The target is an IclR family transcriptional regulator from Burkholderiaceae, possibly a single domain of it.

Target sequence: MMSLVNTAIGRSFAAGMTDDVLAGLLADEPVRLAGRAAQADDAFRARLAQIRDEGLDFAFDAPVPGIATVAAPVFDHTGSIRLVIAIIGSSRGFPRGPDSALAQALLAATRRLSWRFGWIGA

Starting nanobody, numbered sequentially like the target: DVQLVESGGGLVQPGGSLRLSCAYSGSIYNIQVYDWYRQAPGKERELVAGIGGPDYPGADSTNYADSVKGRFTISRDSAKNTVYLQMNSLKPEDTAVYYCNALSITTTGIYDYWGQGTQVTVSS

Modelled complex:
């Protein structure tokens, strides 16, 4: 199971979940994943709020050194998360920040996919 | 690379029908959605209809712009690698160049592929 706390993909899923669903999953994750995700500390909550606001998340050199990821959620007509799209590359030279060309392309793509699933926006 | 070729455009009277085809080929296993866009003279290109790629969740899922709902139907024949746009009850305001688009998302990049466009003219 992918970590909801330690990966950009996992955090993007977590940011798109309801509080009830997320609370249930975090309660189970520490036992199966060496306990890291059960601690929904202030930094984690702030990270999720940032993802909800910006629509995506980045990870550099973590959990895998040399690897960078940018991930964003896709929603369906109910507003529920349907899937997460991630772009992976070398952390050297990987675009940074939501204003980068890659980030903007990802946001556009996830918005188009969400529209296809009937999502009408925030 | 993905190649898209549109056909089926033409001149039609108001109230008439046309079926556009978009034949697709190439690296099609990573296509998330096929869309039809249109661009009328002096206007911005607008999304008209979309259908999910055959190998992903929601493959048969479709959506339409409000201006065409009930009149246009998008479909896909995966055996023929073709997406169709059936356009019924055509109006002069449907006059535009229609473009097929495929959105490809891979682990390393996001790519839009466009066809050359096909002209639809609705005129008396």
């Amino acid at each position: 199971m992918m970590s909801l706390v330690n990966t950009a993909i996992g955090r993007s899923f977590a940011a798109g979940m309801t509080d009830d669903v997320l609370a249930g999953l975090l309660a189970d994750e520490p036992v199966r994943l060496a306990g890291r995700a059960a601690q929904a500390d202030d930094a984690f909550r702030a990270r999720l709020a940032q993802i909800r606001d910006e629509g995506l998340d980045f990870a550099f050199d973590a959990p895998v050194p040399g690897i960078a990821t940018v991930a964003a959620p896709v929603f369906d007509h109910t507003g529920s998360i349907r899937l997460v799209i991630a772009i992976i590359g070398s952390s050297r030279g990987f675009p940074r920040g939501p204003d980068s060309a890659l980030a903007q392309a990802l946001l556009a793509a996830t918005r188009r996919l969400s529209w296809r699933f009937g999502w009408i926006g925030a | 690379d993905v190649q898209l070729v549109e056909s089926g455009g033409g001149l039609v009277q108001p109230g008439g029908s046309l079926r556009l085809s978009c034949a697709y080929s190439g690296s099609i296993y990573n296509i998330q959605v096929y869309d039809w866009y249109r661009q009328a003279p002096g206007k911005e290109r607008e999304l008209v209809a979309g259908i999910g790629g055959p190998d992903y969740p929601g493959a048969d899922s479709t959506n339409y712009a409000d201006s065409v709902k009930g009149r246009f139907t998008i479909s896909r024949d995966s055996a023929k690698n073709t997406v169709y746009l059936q356009m019924n009850s055509l109006k002069p305001e449907d006059t535009a160049v229609y473009y097929c688009n495929a959105l490809s998302i891979t682990t390393t990049g996001i790519y839009d592929y466009w066809g050359q466009g096909t002209q639809v003219t609705v005129s008396s």

All structures and binding outcomes here are computed, and none has been tested by experiment.

## Mutant 1: G58I and I110F

The binder's Gly58, in CDR2, grazes target Arg116 and Phe117, while its Ile110, in CDR3, rests against target Ile87, Ala105, Leu106 and Ala109. Making both G58I and I110F reduces predicted binding, and the starting design remains the current lead. The model cannot place the mutant reliably. Either larger side chain could crowd the interface.

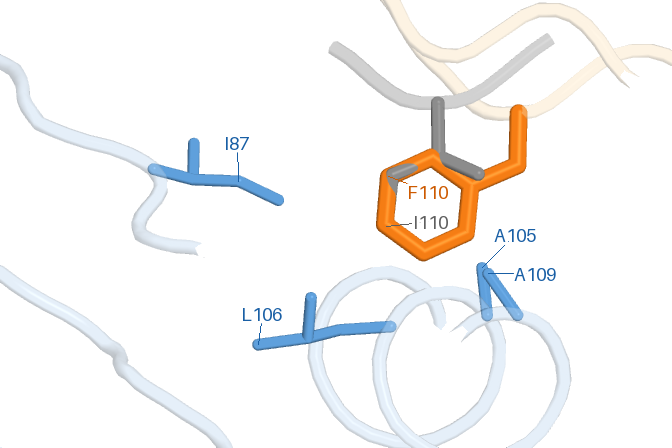
I110F beside target Ile87, Ala105, Leu106 and Ala109, with the old side chain gray, the new one orange and target residues blue. These views use one predicted model apiece and draw its polar contacts as dashes; the text counts only contacts that most of the models share.

## Mutant 2: L103S

L103S replaces a CDR3 leucine that lies against Ala109 and Arg112 of the target's helix. The mutant is predicted to bind worse and is dropped. Its placement is uncertain, but a small, polar serine probably leaves the alanine and the arginine's hydrocarbon stem poorly covered.

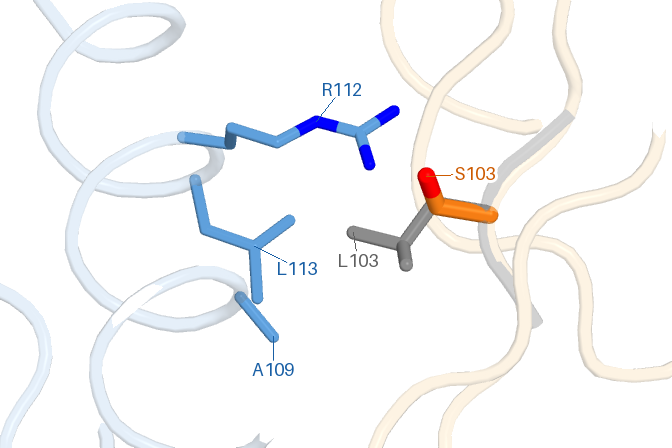
L103S, laid onto the earlier design's pose, near target Ala109, Arg112 and Leu113.

## Mutant 3: I110H

I110H alters the binder isoleucine that spans target Ile87 on a strand and Ala105, Leu106 and Ala109 on the helix. This mutant is inferior by the score and is not kept. No dependable binding mode emerges. Like the earlier phenylalanine, histidine may be the wrong shape, and it adds polarity to a hydrophobic patch.

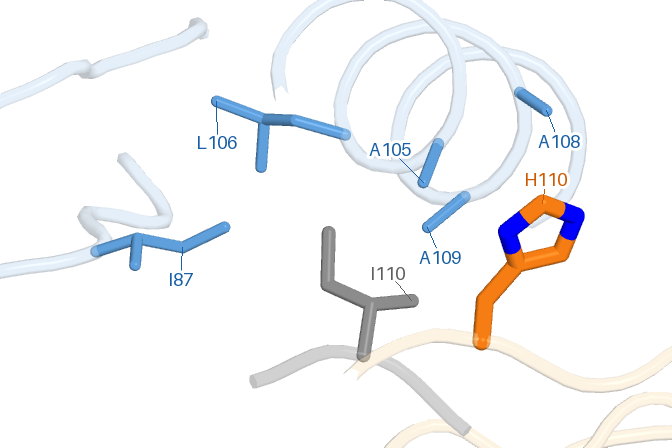
I110H with target Ile87, Ala105, Leu106, Ala108 and Ala109.

## Mutant 4: G50Y

G50Y puts a large ring on a CDR2 glycine that only brushes target Trp115 and Arg116. The mutation is expected to reduce affinity and is discarded. The model settles on no clear arrangement, perhaps because glycine leaves room that these bulky target residues need.

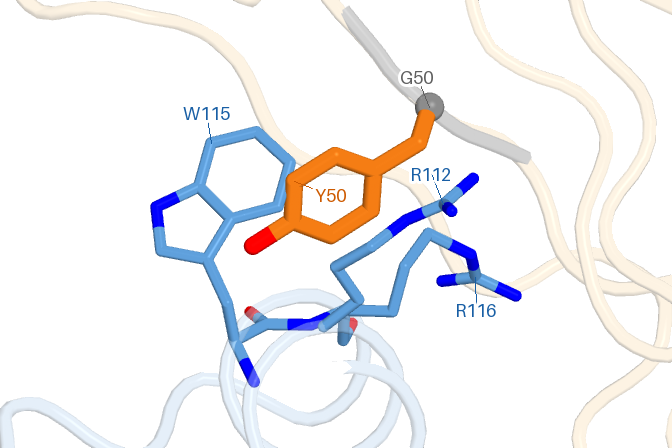
G50Y, superimposed on the earlier design's pose, near target Arg112, Trp115 and Arg116.

## Mutant 5: G58S

G58S gives a small side chain to the binder glycine skirting target Arg116 and Phe117. Predicted binding is essentially unchanged, and the current lead stands. Ser58 now leans on target Phe117, so a small residue appears to fit, although the contact brings no clear benefit.

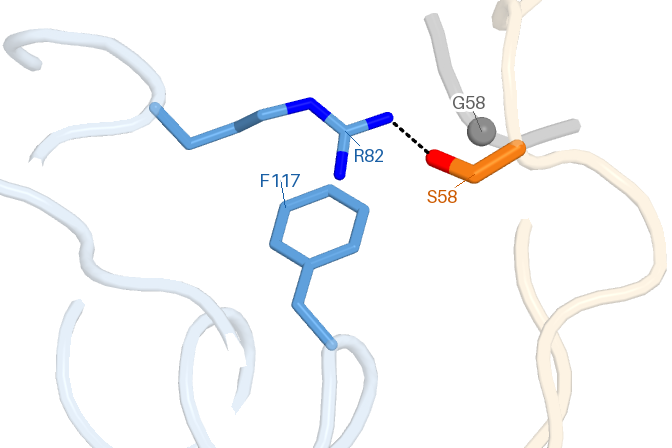
G58S near target Arg82 and Phe117.

## Mutant 6: T106Y

The binder's Thr106, in CDR3, has only glancing contact with target Ala86 and Ile87. With T106Y, the nanobody is predicted to bind about as well, and the mutation is not adopted. Tyr106 merely skims target Ile87, suggesting that this side chain lies largely outside the interface.

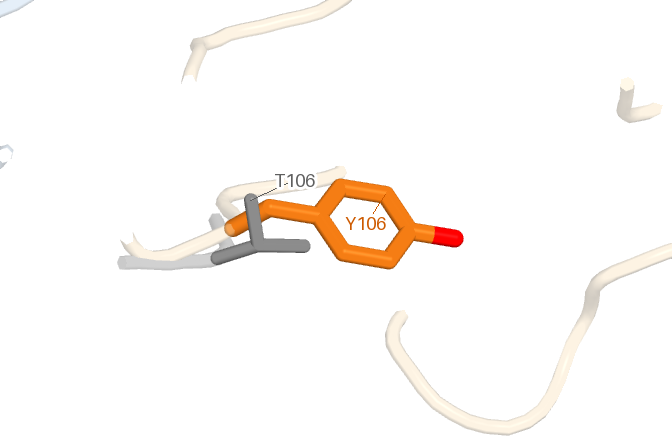
T106Y, with no target residue close enough to be drawn.

## Mutant 7: L103M and G109P

L103M changes the binder leucine against target Ala109 and Arg112, and G109P changes a CDR3 glycine that lightly meets target Ile87. The pair is less likely to bind, by the model, and is set aside. The complex is too uncertain to read. Methionine may fit less snugly, or proline may distort the loop.

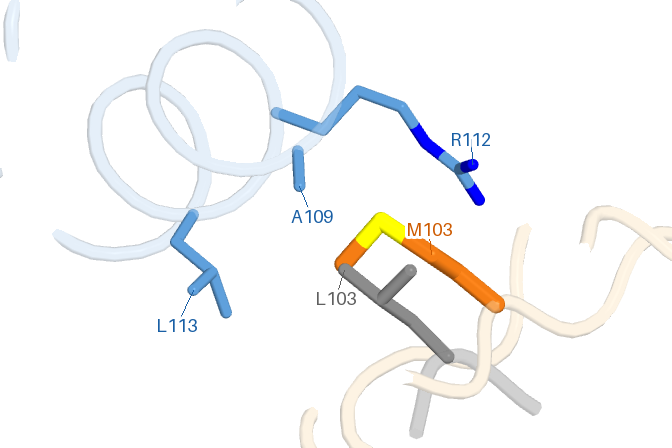
L103M beside target Ala109, Arg112 and Leu113.

## Mutant 8: N101Y

N101Y replaces a CDR3 asparagine that hydrogen-bonds to target Arg112. Predicted binding is reduced, so the asparagine stays. The mutant has no well-defined position on the target. Tyrosine probably cannot reproduce the short amide's bond, and it may crowd an arginine that also forms salt bridges with binder Asp35 and Asp112.

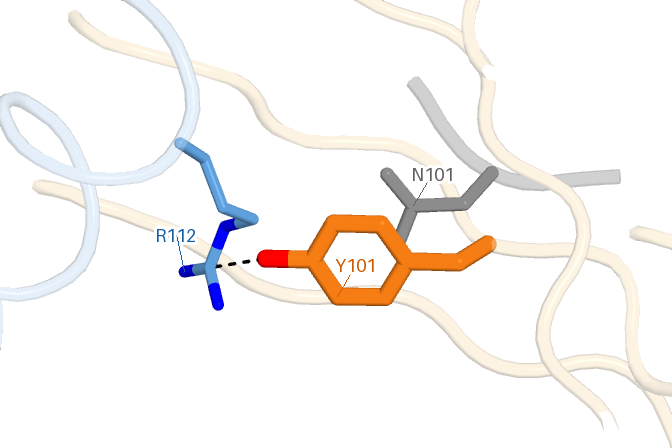
N101Y next to target Arg112.

## Mutant 9: Y56F

Y56F removes the hydroxyl from a CDR2 tyrosine that has no consistent contact with the target. The mutant is superior by the score and becomes the current lead. Phe56 nestles among target Leu83, Leu113 and Phe117. Burying a hydroxyl without a hydrogen-bond partner is costly, which may explain why the wholly nonpolar side chain settles here when tyrosine does not.

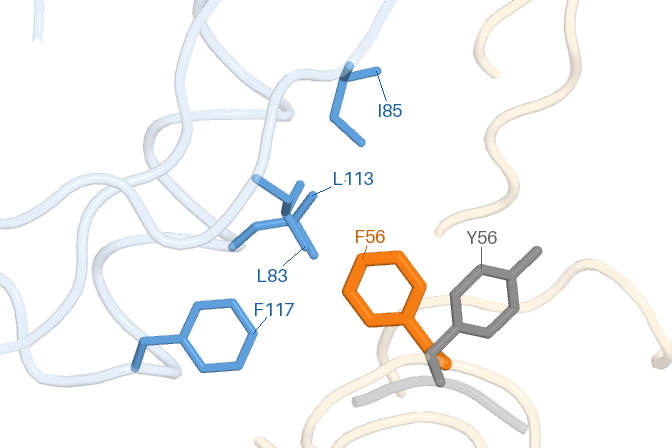
Y56F among target Leu83, Ile85, Leu113 and Phe117.

## Mutant 10: D35G and L103P

D35G removes the CDR1 aspartate that forms a salt bridge with target Arg112, while L103P replaces the binder leucine against that arginine and target Ala109. The mutant is predicted to bind far worse and is rejected. No credible complex is found. The missing charge, lost packing and proline's backbone constraint could each contribute, but their effects cannot be separated.

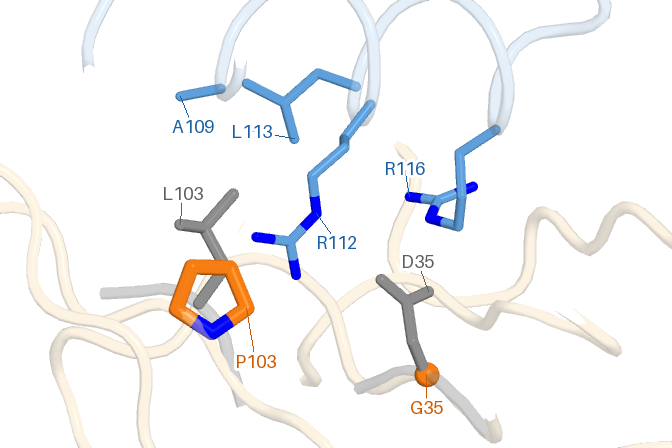
L103P and D35G, overlaid on the earlier design's pose, with target Ala109, Arg112, Leu113 and Arg116.

## Mutant 11: I51R and L103Y

I51R alters a CDR2 isoleucine at the fringe of target Arg116, and L103Y enlarges the binder leucine beside target Ala109 and Arg112. Together they are expected to reduce affinity, and neither is kept. The binding mode is unresolved. The new arginine may be repelled by the target's arginines, or tyrosine may fit poorly where leucine sits.

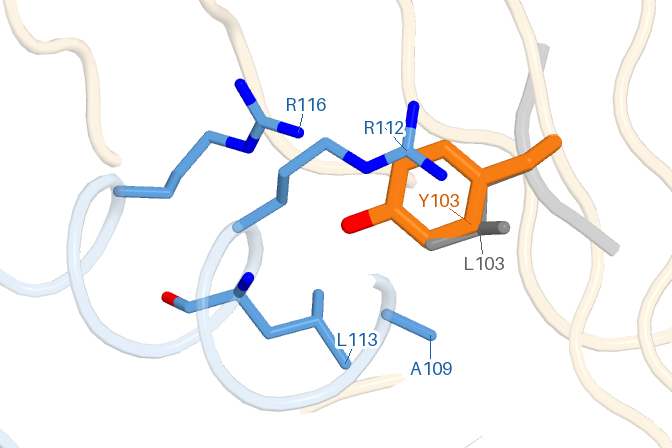
L103Y near target Ala109, Arg112, Leu113 and Arg116.

## Mutant 12: F56L

F56L swaps the binder ring touching target Leu83, Leu113 and Phe117 for an aliphatic group. By the score, the mutant is comparable to the current lead, which keeps Phe56. Leu56 retains only the contact with target Leu113, and binder Tyr37 loses a hydrogen bond to target Arg112. The contacts do not explain why this costs so little, but nonpolar character may matter more here than aromaticity.

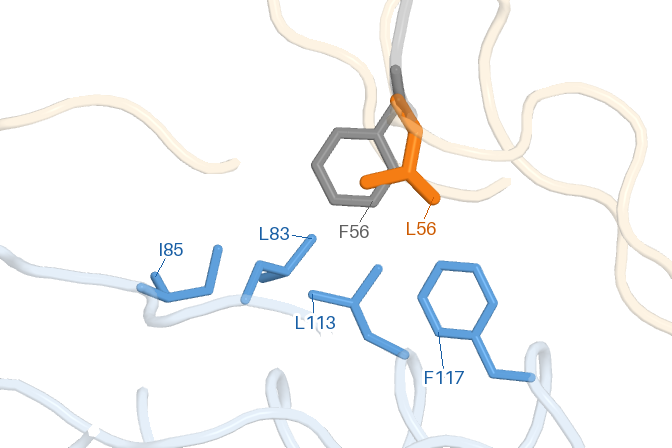
F56L with target Leu83, Ile85, Leu113 and Phe117.

## Mutant 13: V33E

V33E introduces a negative charge at a CDR1 valine lying against target Leu113 and Arg116. Predicted binding is greatly improved, making this mutant the current lead. Glu33 keeps both contacts and adds a salt bridge with target Arg116. Elsewhere in the binder, the Gln32 backbone hydrogen-bonds to that arginine, while Ser61 bonds to the arginine's backbone and meets target Phe117. Glutamate's methylenes probably stand in for valine, while its carboxylate holds the arginine where other partners can reach it.

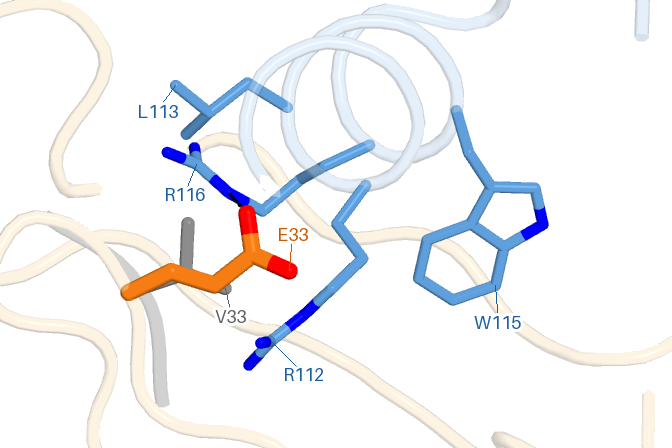
V33E beside target Arg112, Leu113, Trp115 and Arg116.

## Mutant 14: G50L

G50L adds a branched side chain to the binder glycine just touching target Trp115 and Arg116. The model finds this mutant less likely to bind, and it is not carried forward. Leu50 presses against both residues, and binder Glu33 gains a salt bridge with target Arg112. However, binder Phe56 leaves target Leu83, and binder Ser61 trades its backbone-mediated hydrogen bonds with target Arg116 for a side-chain one. As with tyrosine, added bulk probably disturbs the surrounding fit.

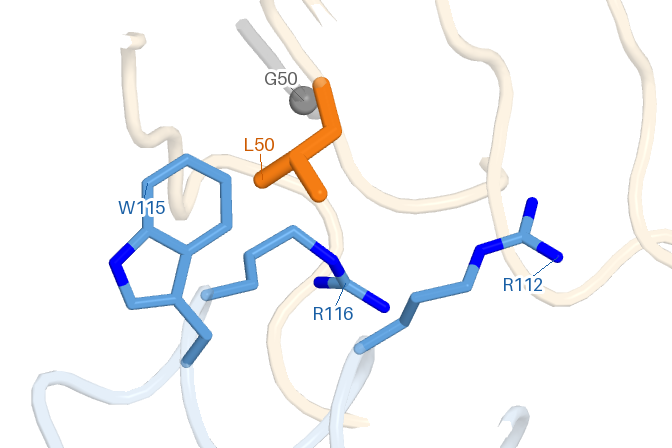
G50L near target Arg112, Trp115 and Arg116.

## Mutant 15: Q32V and T107A

Q32V changes a CDR1 glutamine whose backbone hydrogen-bonds to target Arg116, and T107A trims a CDR3 threonine that pairs backbone to backbone with target Ile88. The combination is expected to enhance affinity and becomes the current lead. Both bonds persist, as they need no particular side chain, and Val32 adds contact with target Leu113. That nonpolar contact is a plausible cause, although neither mutation is tested alone.

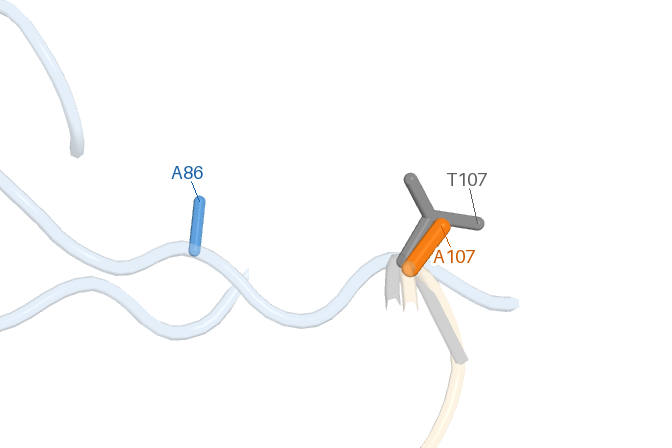
T107A near target Ala86.

## What the target wants from a binder

The best design overall carries Q32V, V33E, Y56F and T107A. It is predicted to bind far better than the starting nanobody, with moderate confidence in the modelled interface.

Final sequence: DVQLVESGGGLVQPGGSLRLSCAYSGSIYNIVEYDWYRQAPGKERELVAGIGGPDFPGADSTNYADSVKGRFTISRDSAKNTVYLQMNSLKPEDTAVYYCNALSITATGIYDYWGQGTQVTVSS

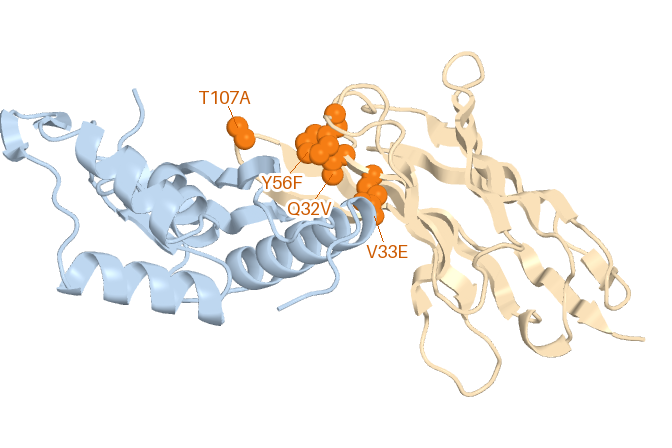
The whole final complex, with the target pale blue, the binder pale orange and the side chains that differ from the start as orange spheres.

The predictions favor acidic and polar partners for the target's helical arginines. Target Arg112 takes salt bridges from binder Asp35 and Asp112 and hydrogen bonds from Tyr37 and Asn101. Target Arg116 pairs with binder Glu33, the source of the largest predicted gain, and hydrogen-bonds to the binder's backbone at positions 32, 58 and 61.

Around these charges, the model favors well-fitted nonpolar side chains. Binder Leu103 covers target Ala109 and the stem of Arg112, and binder Ile110 covers target Ile87, Ala105 and Leu106. Binder position 56 suits phenylalanine or leucine near target Leu113, which Val32 also touches. The framework's Leu47 and Asn63 rest on target Trp115, and the binder's backbone at 107 pairs with target Ile88. Binder position 106 tolerates tyrosine and 58 tolerates serine, without predicted gain.

The predictions argue against bulk at binder positions 50 and 101, tyrosine at 56, and polar replacements for Leu103 or Ile110. Removing Asp35 also looks risky, although that mutation is only tested alongside another.